Editing a nanobody against a Ferroglobus protein kinase

The surface this nanobody covers on its target, a serine/threonine protein kinase from Ferroglobus (possibly one domain of it), is a patchwork of helices and loops where hydrophobic side chains lie among charged ones. All structures and binding changes here are computed by a model that evaluates predicted interfaces, and none is measured.

Target sequence: MPKGRHSVVEFKNGVAVKKFKKELKLNFWKEAYFLTILQPFKFVPRLYKVYPEKLEIHMERLEGIPIGKYIENGFDERVLEALKICRILDRLGINKEEMTHPDKHVIIGERVWFIDFERGVLREKPANVTQFSIYLAKKLGKNDWGGLSSLLRNYKRRFDEESFKKILEFFTR

Starting nanobody: DVQLQESGGGLVQAGGSLRLSCAASGSVSSLYVMGWWRQAPGKEREFVARITIRGLITLADSVKGRFTISIDSAENTLALQMNRLKPEDTAVYYCFAANPYDYWGQGTQVTVSS

A model of the two together, with the target as the first chain:
């Protein structure tokens, strides 16, 4: 197991067991809190049980590959779905954090899943769409940084469906 | 389609209170968030408050401790209780709701006099 990490994930059959160090109770409760809130959506692991006394979260084991490897073949409907999930998180006021480096935190399989919410925070205008768009542009070798930058500034300001759709169009043309 | 109807705006003196309401109708079962935004003359629309289907509430820093958001899920009615109003709260207040699409009400004027 890697040392120096906040948490470790172990697998027991079809169950993922995420374990937190004793000094990381805040991270444990944040993970449990956001995972619980997001259960009505189909883009997080199903939550089986939370064990506060052990600082463990038992959840669905996901079958898929990290987006960092998946995106090597370009933008497609799965990557588009990930961007749309970022919009949902933005609308909910949940900033996942680290969405400029989501390589291991977005899993592509039968559907798209977001994992690792232990650093999530509440924001008036989360940056999930803008951060993930920067990541996508880099991975896809997009050259029109001026155009993308303008669209992202407009989205940060307006935070609305119209400005989001223009970001989608930037990636789908 | 979702229709949003605001009510409860008006003129109030600084330090006073108002309660805004927003009735949602139509295809409301797919909504996952409702909230309030406001726009003062010559300014951009700004976030005020939001509540999700699981009851997660976010308030703008400028209104924390003074405003309370709630929803009556049986009536699909969103409320914003505004206490200790300041002249800076003067704006048109818009009800907002979302699923894959954004929905906006027509707005209701709140004017806070000094």

Residues are numbered sequentially along each chain, without an antibody numbering scheme. The target offers helical Arg87, Ile88, Arg91 and Leu92, nonpolar patches around Ile37, Pro40 and Phe41, a loop from Leu122 to Lys125, and a stretch from Arg157 to Glu161. All three of the nanobody's binding loops, CDR1, CDR2 and CDR3, touch this surface, as does part of its framework. Each edit changes the nanobody and is compared with the running best, initially the starting sequence.

1. What does Leu31Phe do in CDR1? The predicted effect is strongly negative. The nanobody's Leu31 has no persistent contact with the target, and with phenylalanine there the model cannot place the nanobody reliably. No lost contact explains this, though the larger ring might disturb the shape of the loop.

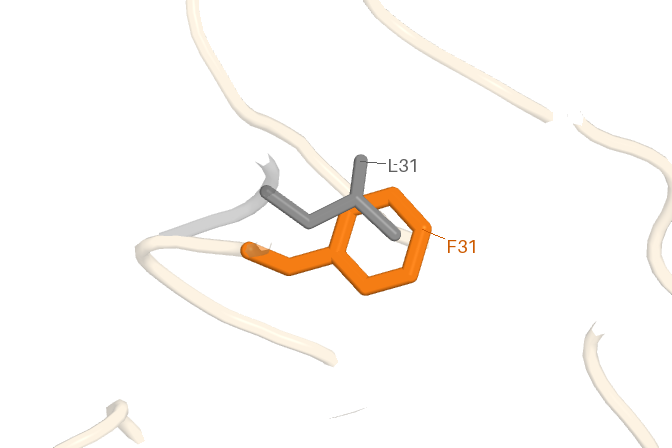
Leu31Phe, with no target residue near enough to draw; in the close-ups the old side chain is gray, the new one orange and target residues blue. The close-ups each come from a single predicted structure, whose polar contacts are dashed; the discussion ignores those that don't recur across predictions.

2. How does Arg50Ser fare in CDR2? It brings a large predicted loss. The nanobody's Arg50 hydrogen-bonds to the target backbone at Arg91, Arg123 and Glu124 while lying against Leu92 and Gly93. Serine is probably far too short to bridge these two segments, and the variant's binding position is uncertain.

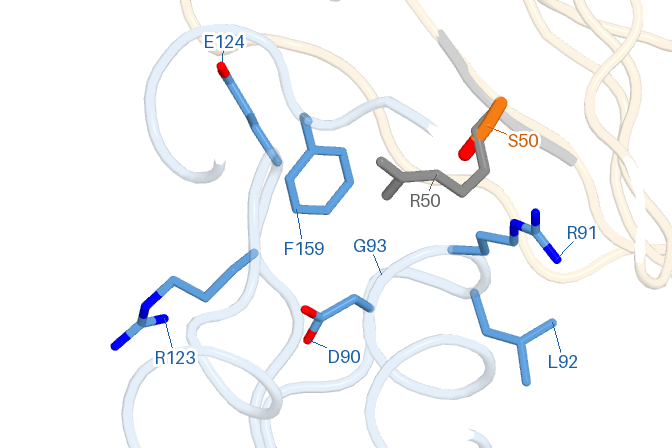
Arg50Ser laid onto the earlier design's pose, with target Arg91, Leu92, Gly93, Arg123 and Glu124.

3. What follows from Asp102Tyr in CDR3? It is predicted to destabilize the complex severely. The nanobody's Asp102 forms salt bridges with target Arg87 and Arg91, plus backbone-mediated hydrogen bonds with Glu161, despite their like charges. Tyrosine gives up the negative charge and adds bulk, either of which could explain why no dependable complex emerges.

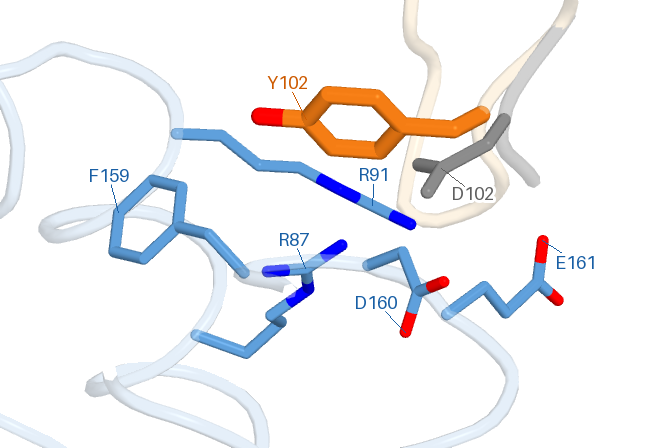
Asp102Tyr laid onto the earlier design's pose, with target Arg87, Arg91 and Glu161.

4. What happens with Val33Ala in CDR1? The edit is predicted to be very damaging. The nanobody's Val33 only grazes target Arg91, yet trimming it leaves the docking in doubt. So faint a contact hardly accounts for the result; valine may instead support the surrounding loops.

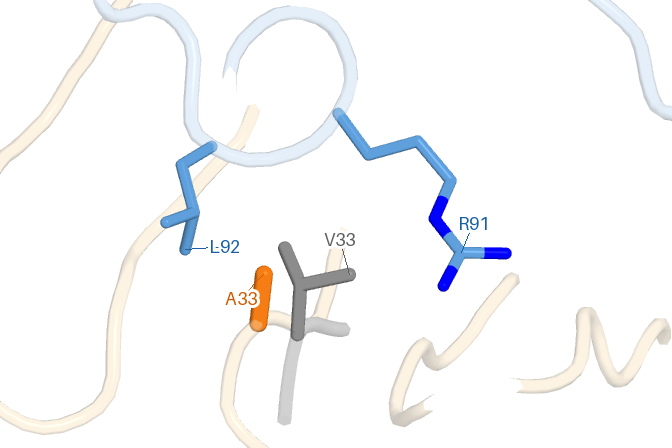
Val33Ala, with target Arg91 and Leu92.

5. Where does Pro100Tyr in CDR3 lead? To a predicted gain. The backbone of the nanobody's Pro100 hydrogen-bonds to target Arg91, whereas tyrosine lacks that bond and just brushes Arg91 and Glu161. These contacts do not explain the improvement, although removing proline's rigid ring may let the loop settle differently. The edit is carried forward in the new running best.

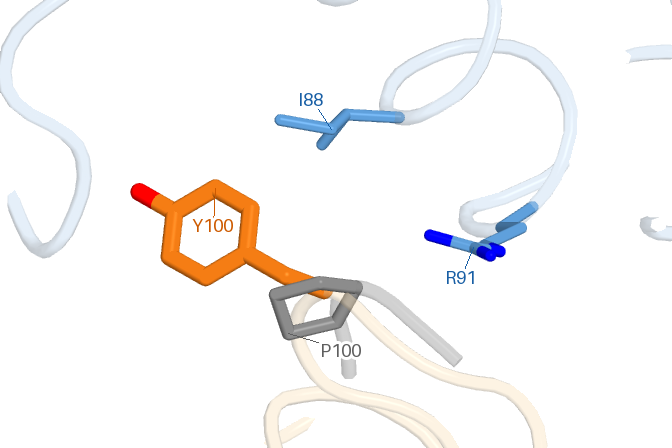
Pro100Tyr, with target Ile88 and Arg91.

6. What is the effect of Asp102Glu? The model predicts a large loss. In the running best, the nanobody's Asp102 pairs with target Arg87 and Arg91 and also rests against Glu161. Glutamate keeps the charge but adds a methylene group, and no trustworthy arrangement is found. Charge alone seems insufficient: the longer side chain may miss the arginines or crowd the target's own glutamate.

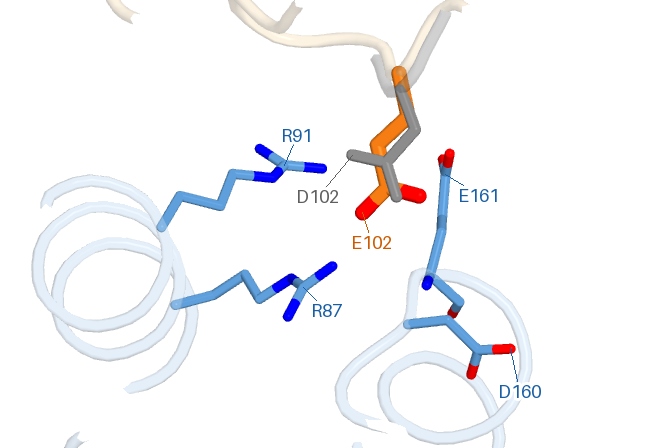
Asp102Glu laid onto the earlier design's pose, with target Arg87, Arg91, Asp160 and Glu161.

7. How does Val33Ala behave alongside Tyr100? Its predicted effect is again strongly negative. The nanobody's Val33 now lightly touches both Arg91 and Leu92 of the target, and alanine once more leaves the placement unresolved. Whatever valine supplies, the change in CDR3 does not make up for its removal.

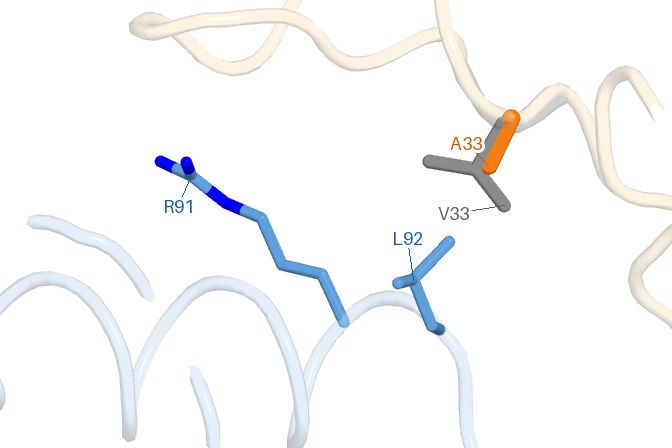
Val33Ala laid onto the earlier design's pose, with target Arg91 and Leu92.

8. What comes of Tyr32Ile in CDR1? It is predicted to be highly damaging. The nanobody's Tyr32 nestles against target Phe41, Ile88, Arg91 and Leu92 and hydrogen-bonds to Arg91. Isoleucine is hydrophobic but shorter, branched and without a hydroxyl, so it probably cannot fill the same space. The model settles on no convincing way for it to bind.

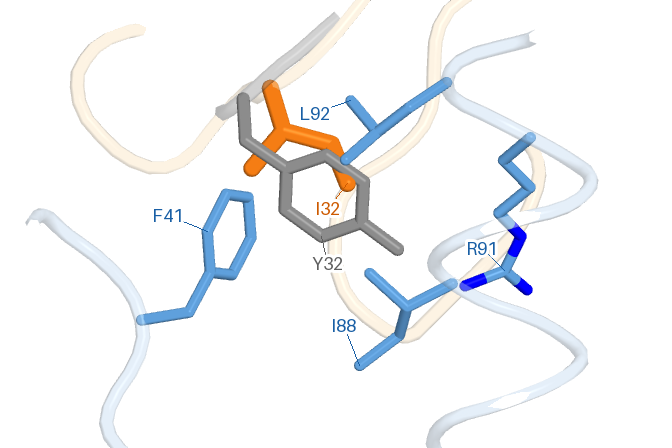
Tyr32Ile, with target Phe41, Ile88, Arg91 and Leu92.

9. What does Arg54Tyr change in CDR2? The result is a predicted loss. In the running best, the nanobody's Arg54 lies over target Ile37 and Pro40 and hydrogen-bonds to the backbone of Thr36. Tyrosine keeps the packing but drops the bond. Elsewhere, nanobody Arg50 loses target Gly93 and Ile53 loses Pro40, while Thr58 gains contact with Glu124. The stiff ring may shift CDR2 into a poorer fit.

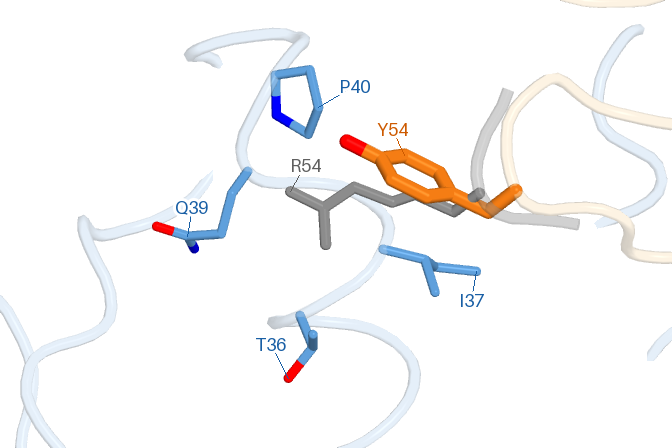
Arg54Tyr, with target Thr36, Ile37, Gln39 and Pro40.

10. How does the complex respond to Asn99Glu in CDR3? It is predicted to be greatly destabilized. The nanobody's Asn99 hydrogen-bonds to target Arg91 through its backbone, which glutamate could in principle do too, yet the variant's docking is unreliable. The contacts offer no clear reason; perhaps asparagine helps hold the loop in shape.

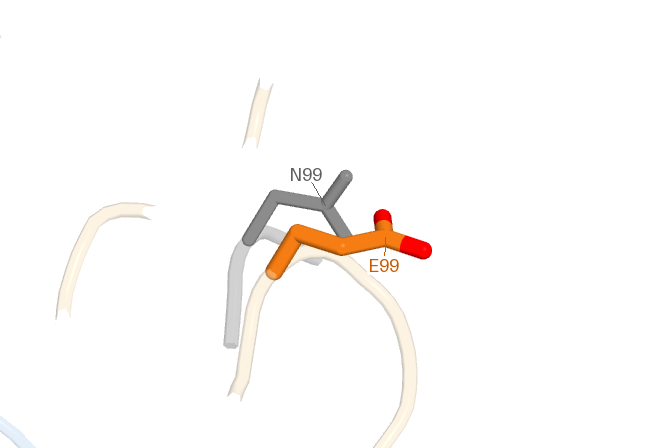
Asn99Glu, with no target residue near enough to draw.

11. What about Val33Ile? A large loss is predicted. Isoleucine adds just one carbon to a nanobody residue that only skims target Arg91 and Leu92, but the model can no longer position the partners with assurance. Since both smaller and larger replacements fare badly, valine may fit a tight space that organizes the binding loops.

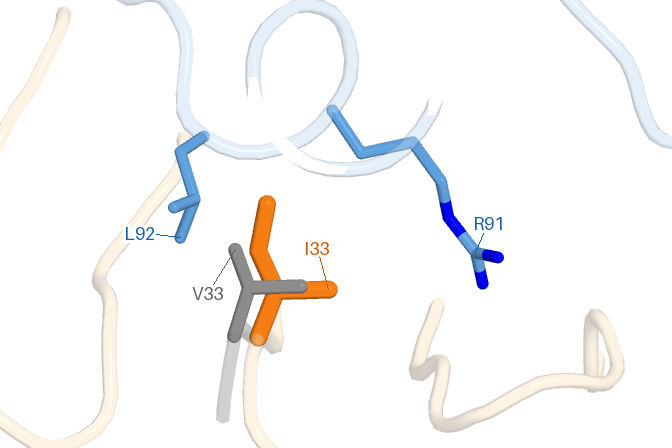
Val33Ile, with target Arg91 and Leu92.

12. What does Asp102Tyr do with Tyr100 present? It is again predicted to be severely damaging. The nanobody gives up the carboxylate that pairs with target Arg87 and Arg91, and its binding position becomes unclear. Together with the glutamate result, this suggests that the site needs a short side chain, probably an acidic one.

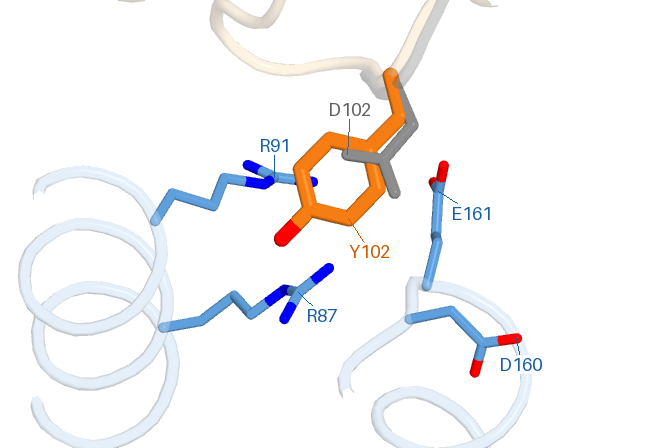
Asp102Tyr laid onto the earlier design's pose, with target Arg87, Arg91, Asp160 and Glu161.

13. How does Arg50His turn out? The predicted effect is sharply negative, and no credible complex is modelled. Histidine can donate hydrogen bonds, but it is shorter than arginine and mostly uncharged at neutral pH. Like serine, it probably cannot link the target backbone at Arg91 with that at Arg123 and Glu124.

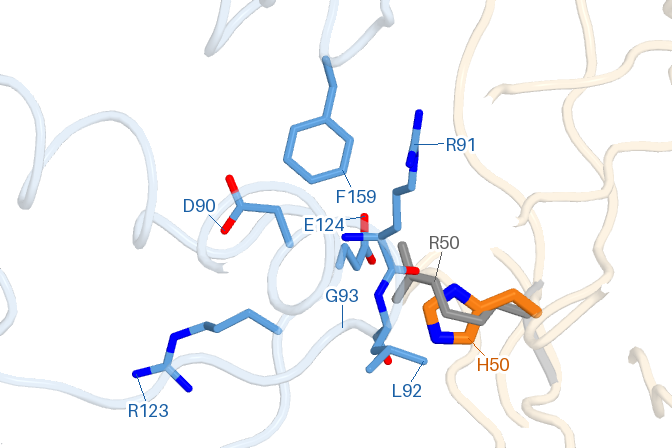
Arg50His laid onto the earlier design's pose, with target Arg91, Leu92, Gly93, Arg123 and Glu124.

14. What results from Tyr32Phe? A predicted loss, though milder than with isoleucine. The nanobody's ring still meets target Phe41, Ile88 and Leu92, but both the hydrogen bond and the packing with Arg91 disappear, and nanobody Ile53 slips away from target Pro40. The ring thus appears to secure the basic fit, with the hydroxyl adding a useful link to Arg91.

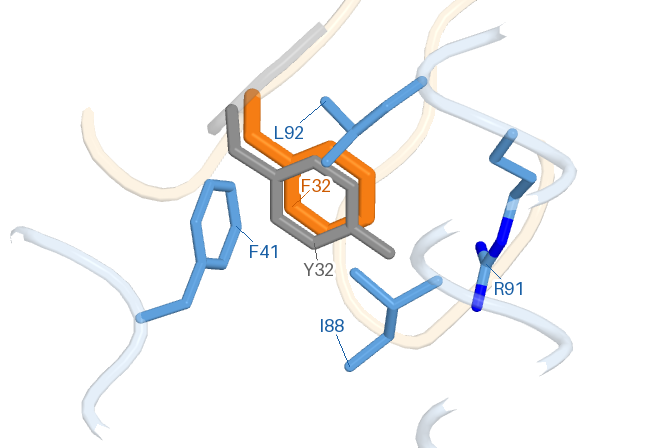
Tyr32Phe, with target Phe41, Ile88, Arg91 and Leu92.

15. What difference does Arg54Ser make? It is predicted to be tolerated, with essentially no change, and is not carried forward. The nanobody's serine touches target Ile37 and hydrogen-bonds to its backbone instead of Thr36's. Contact with Pro40 goes, as does that between nanobody Arg50 and target Gly93. Arginine and serine both bond to this helix's backbone while tyrosine does not, so that bond may matter more than length or charge.

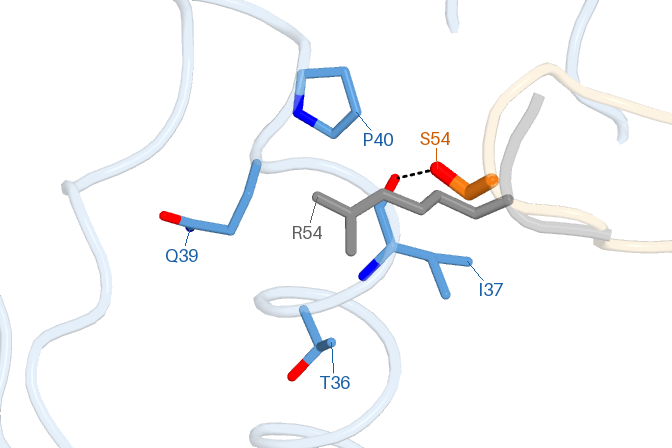
Arg54Ser, with target Thr36, Ile37, Gln39 and Pro40.

16. What does Tyr100Glu bring to CDR3? It is predicted to be strongly advantageous and becomes the running best. Where tyrosine only brushed target Arg91 and Glu161, the nanobody's Glu100 makes a backbone hydrogen bond to Arg91. Proline had such a bond too, so that cannot be the whole explanation. A negative charge may suit the neighbourhood of the target's arginines, although no salt bridge from Glu100 is modelled.

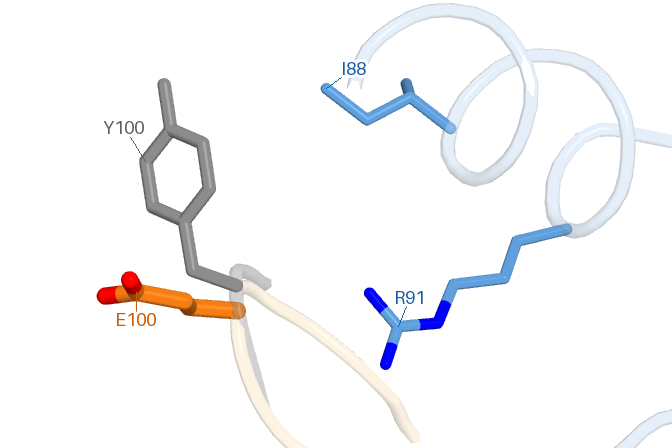
Tyr100Glu, with target Ile88 and Arg91.

17. What is the outcome of Thr58Arg in CDR2? It is predicted to destabilize the complex markedly. The nanobody's Thr58 sits at the edge of target Leu122, Arg123 and Glu124, scarcely touching them. Arginine might seem a partner for Glu124, but the variant cannot be placed with confidence. Its bulk may crowd the loop, or its charge may be unwelcome near target Arg123 and Lys125.

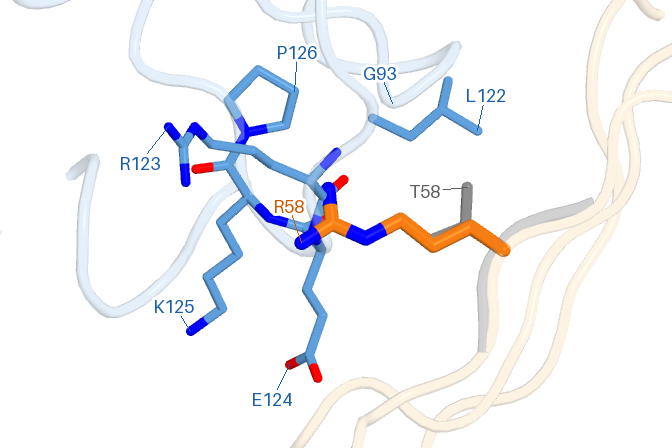
Thr58Arg laid onto the earlier design's pose, with target Leu122, Arg123, Glu124 and Lys125.

The best design overall is design 16. It differs from the start only by Pro100Glu, reached by way of tyrosine, and shows a large predicted gain with a confidently modelled interface.

Final nanobody: DVQLQESGGGLVQAGGSLRLSCAASGSVSSLYVMGWWRQAPGKEREFVARITIRGLITLADSVKGRFTISIDSAENTLALQMNRLKPEDTAVYYCFAANEYDYWGQGTQVTVSS

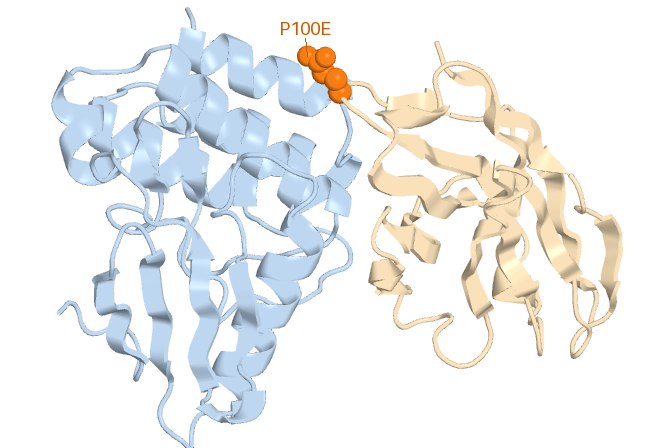
The whole final complex, with the target pale blue, the nanobody pale orange and the Pro100Glu side chain as orange spheres.

What does this target want from a binder? The predictions favor one built around target Arg91, which all three loops engage. On the nanobody, that means tyrosine at 32 for both its ring and its hydroxyl, arginine at 50 to reach the backbone of two target segments, and a short aspartate at 102 to pair with Arg87 and Arg91. At 100, glutamate is preferred to tyrosine, and tyrosine to proline. Position 54 accepts arginine or serine, both of which hydrogen-bond to the helix backbone.

Further modelled contacts come from nanobody Leu56 against target Tyr33, Ile37, Ile94 and Leu122, Trp37 against Lys125 and Phe159, and a salt bridge from Glu44 to Arg157, though no edit tests their importance.

The predictions argue against shortening the nanobody's Arg50, enlarging Asp102, removing the ring or hydroxyl of Tyr32, or putting tyrosine at 54. They also favor keeping Leu31, Val33, Asn99 and Thr58: their side chains do little visible work at the interface, yet every replacement tried brings a large predicted loss.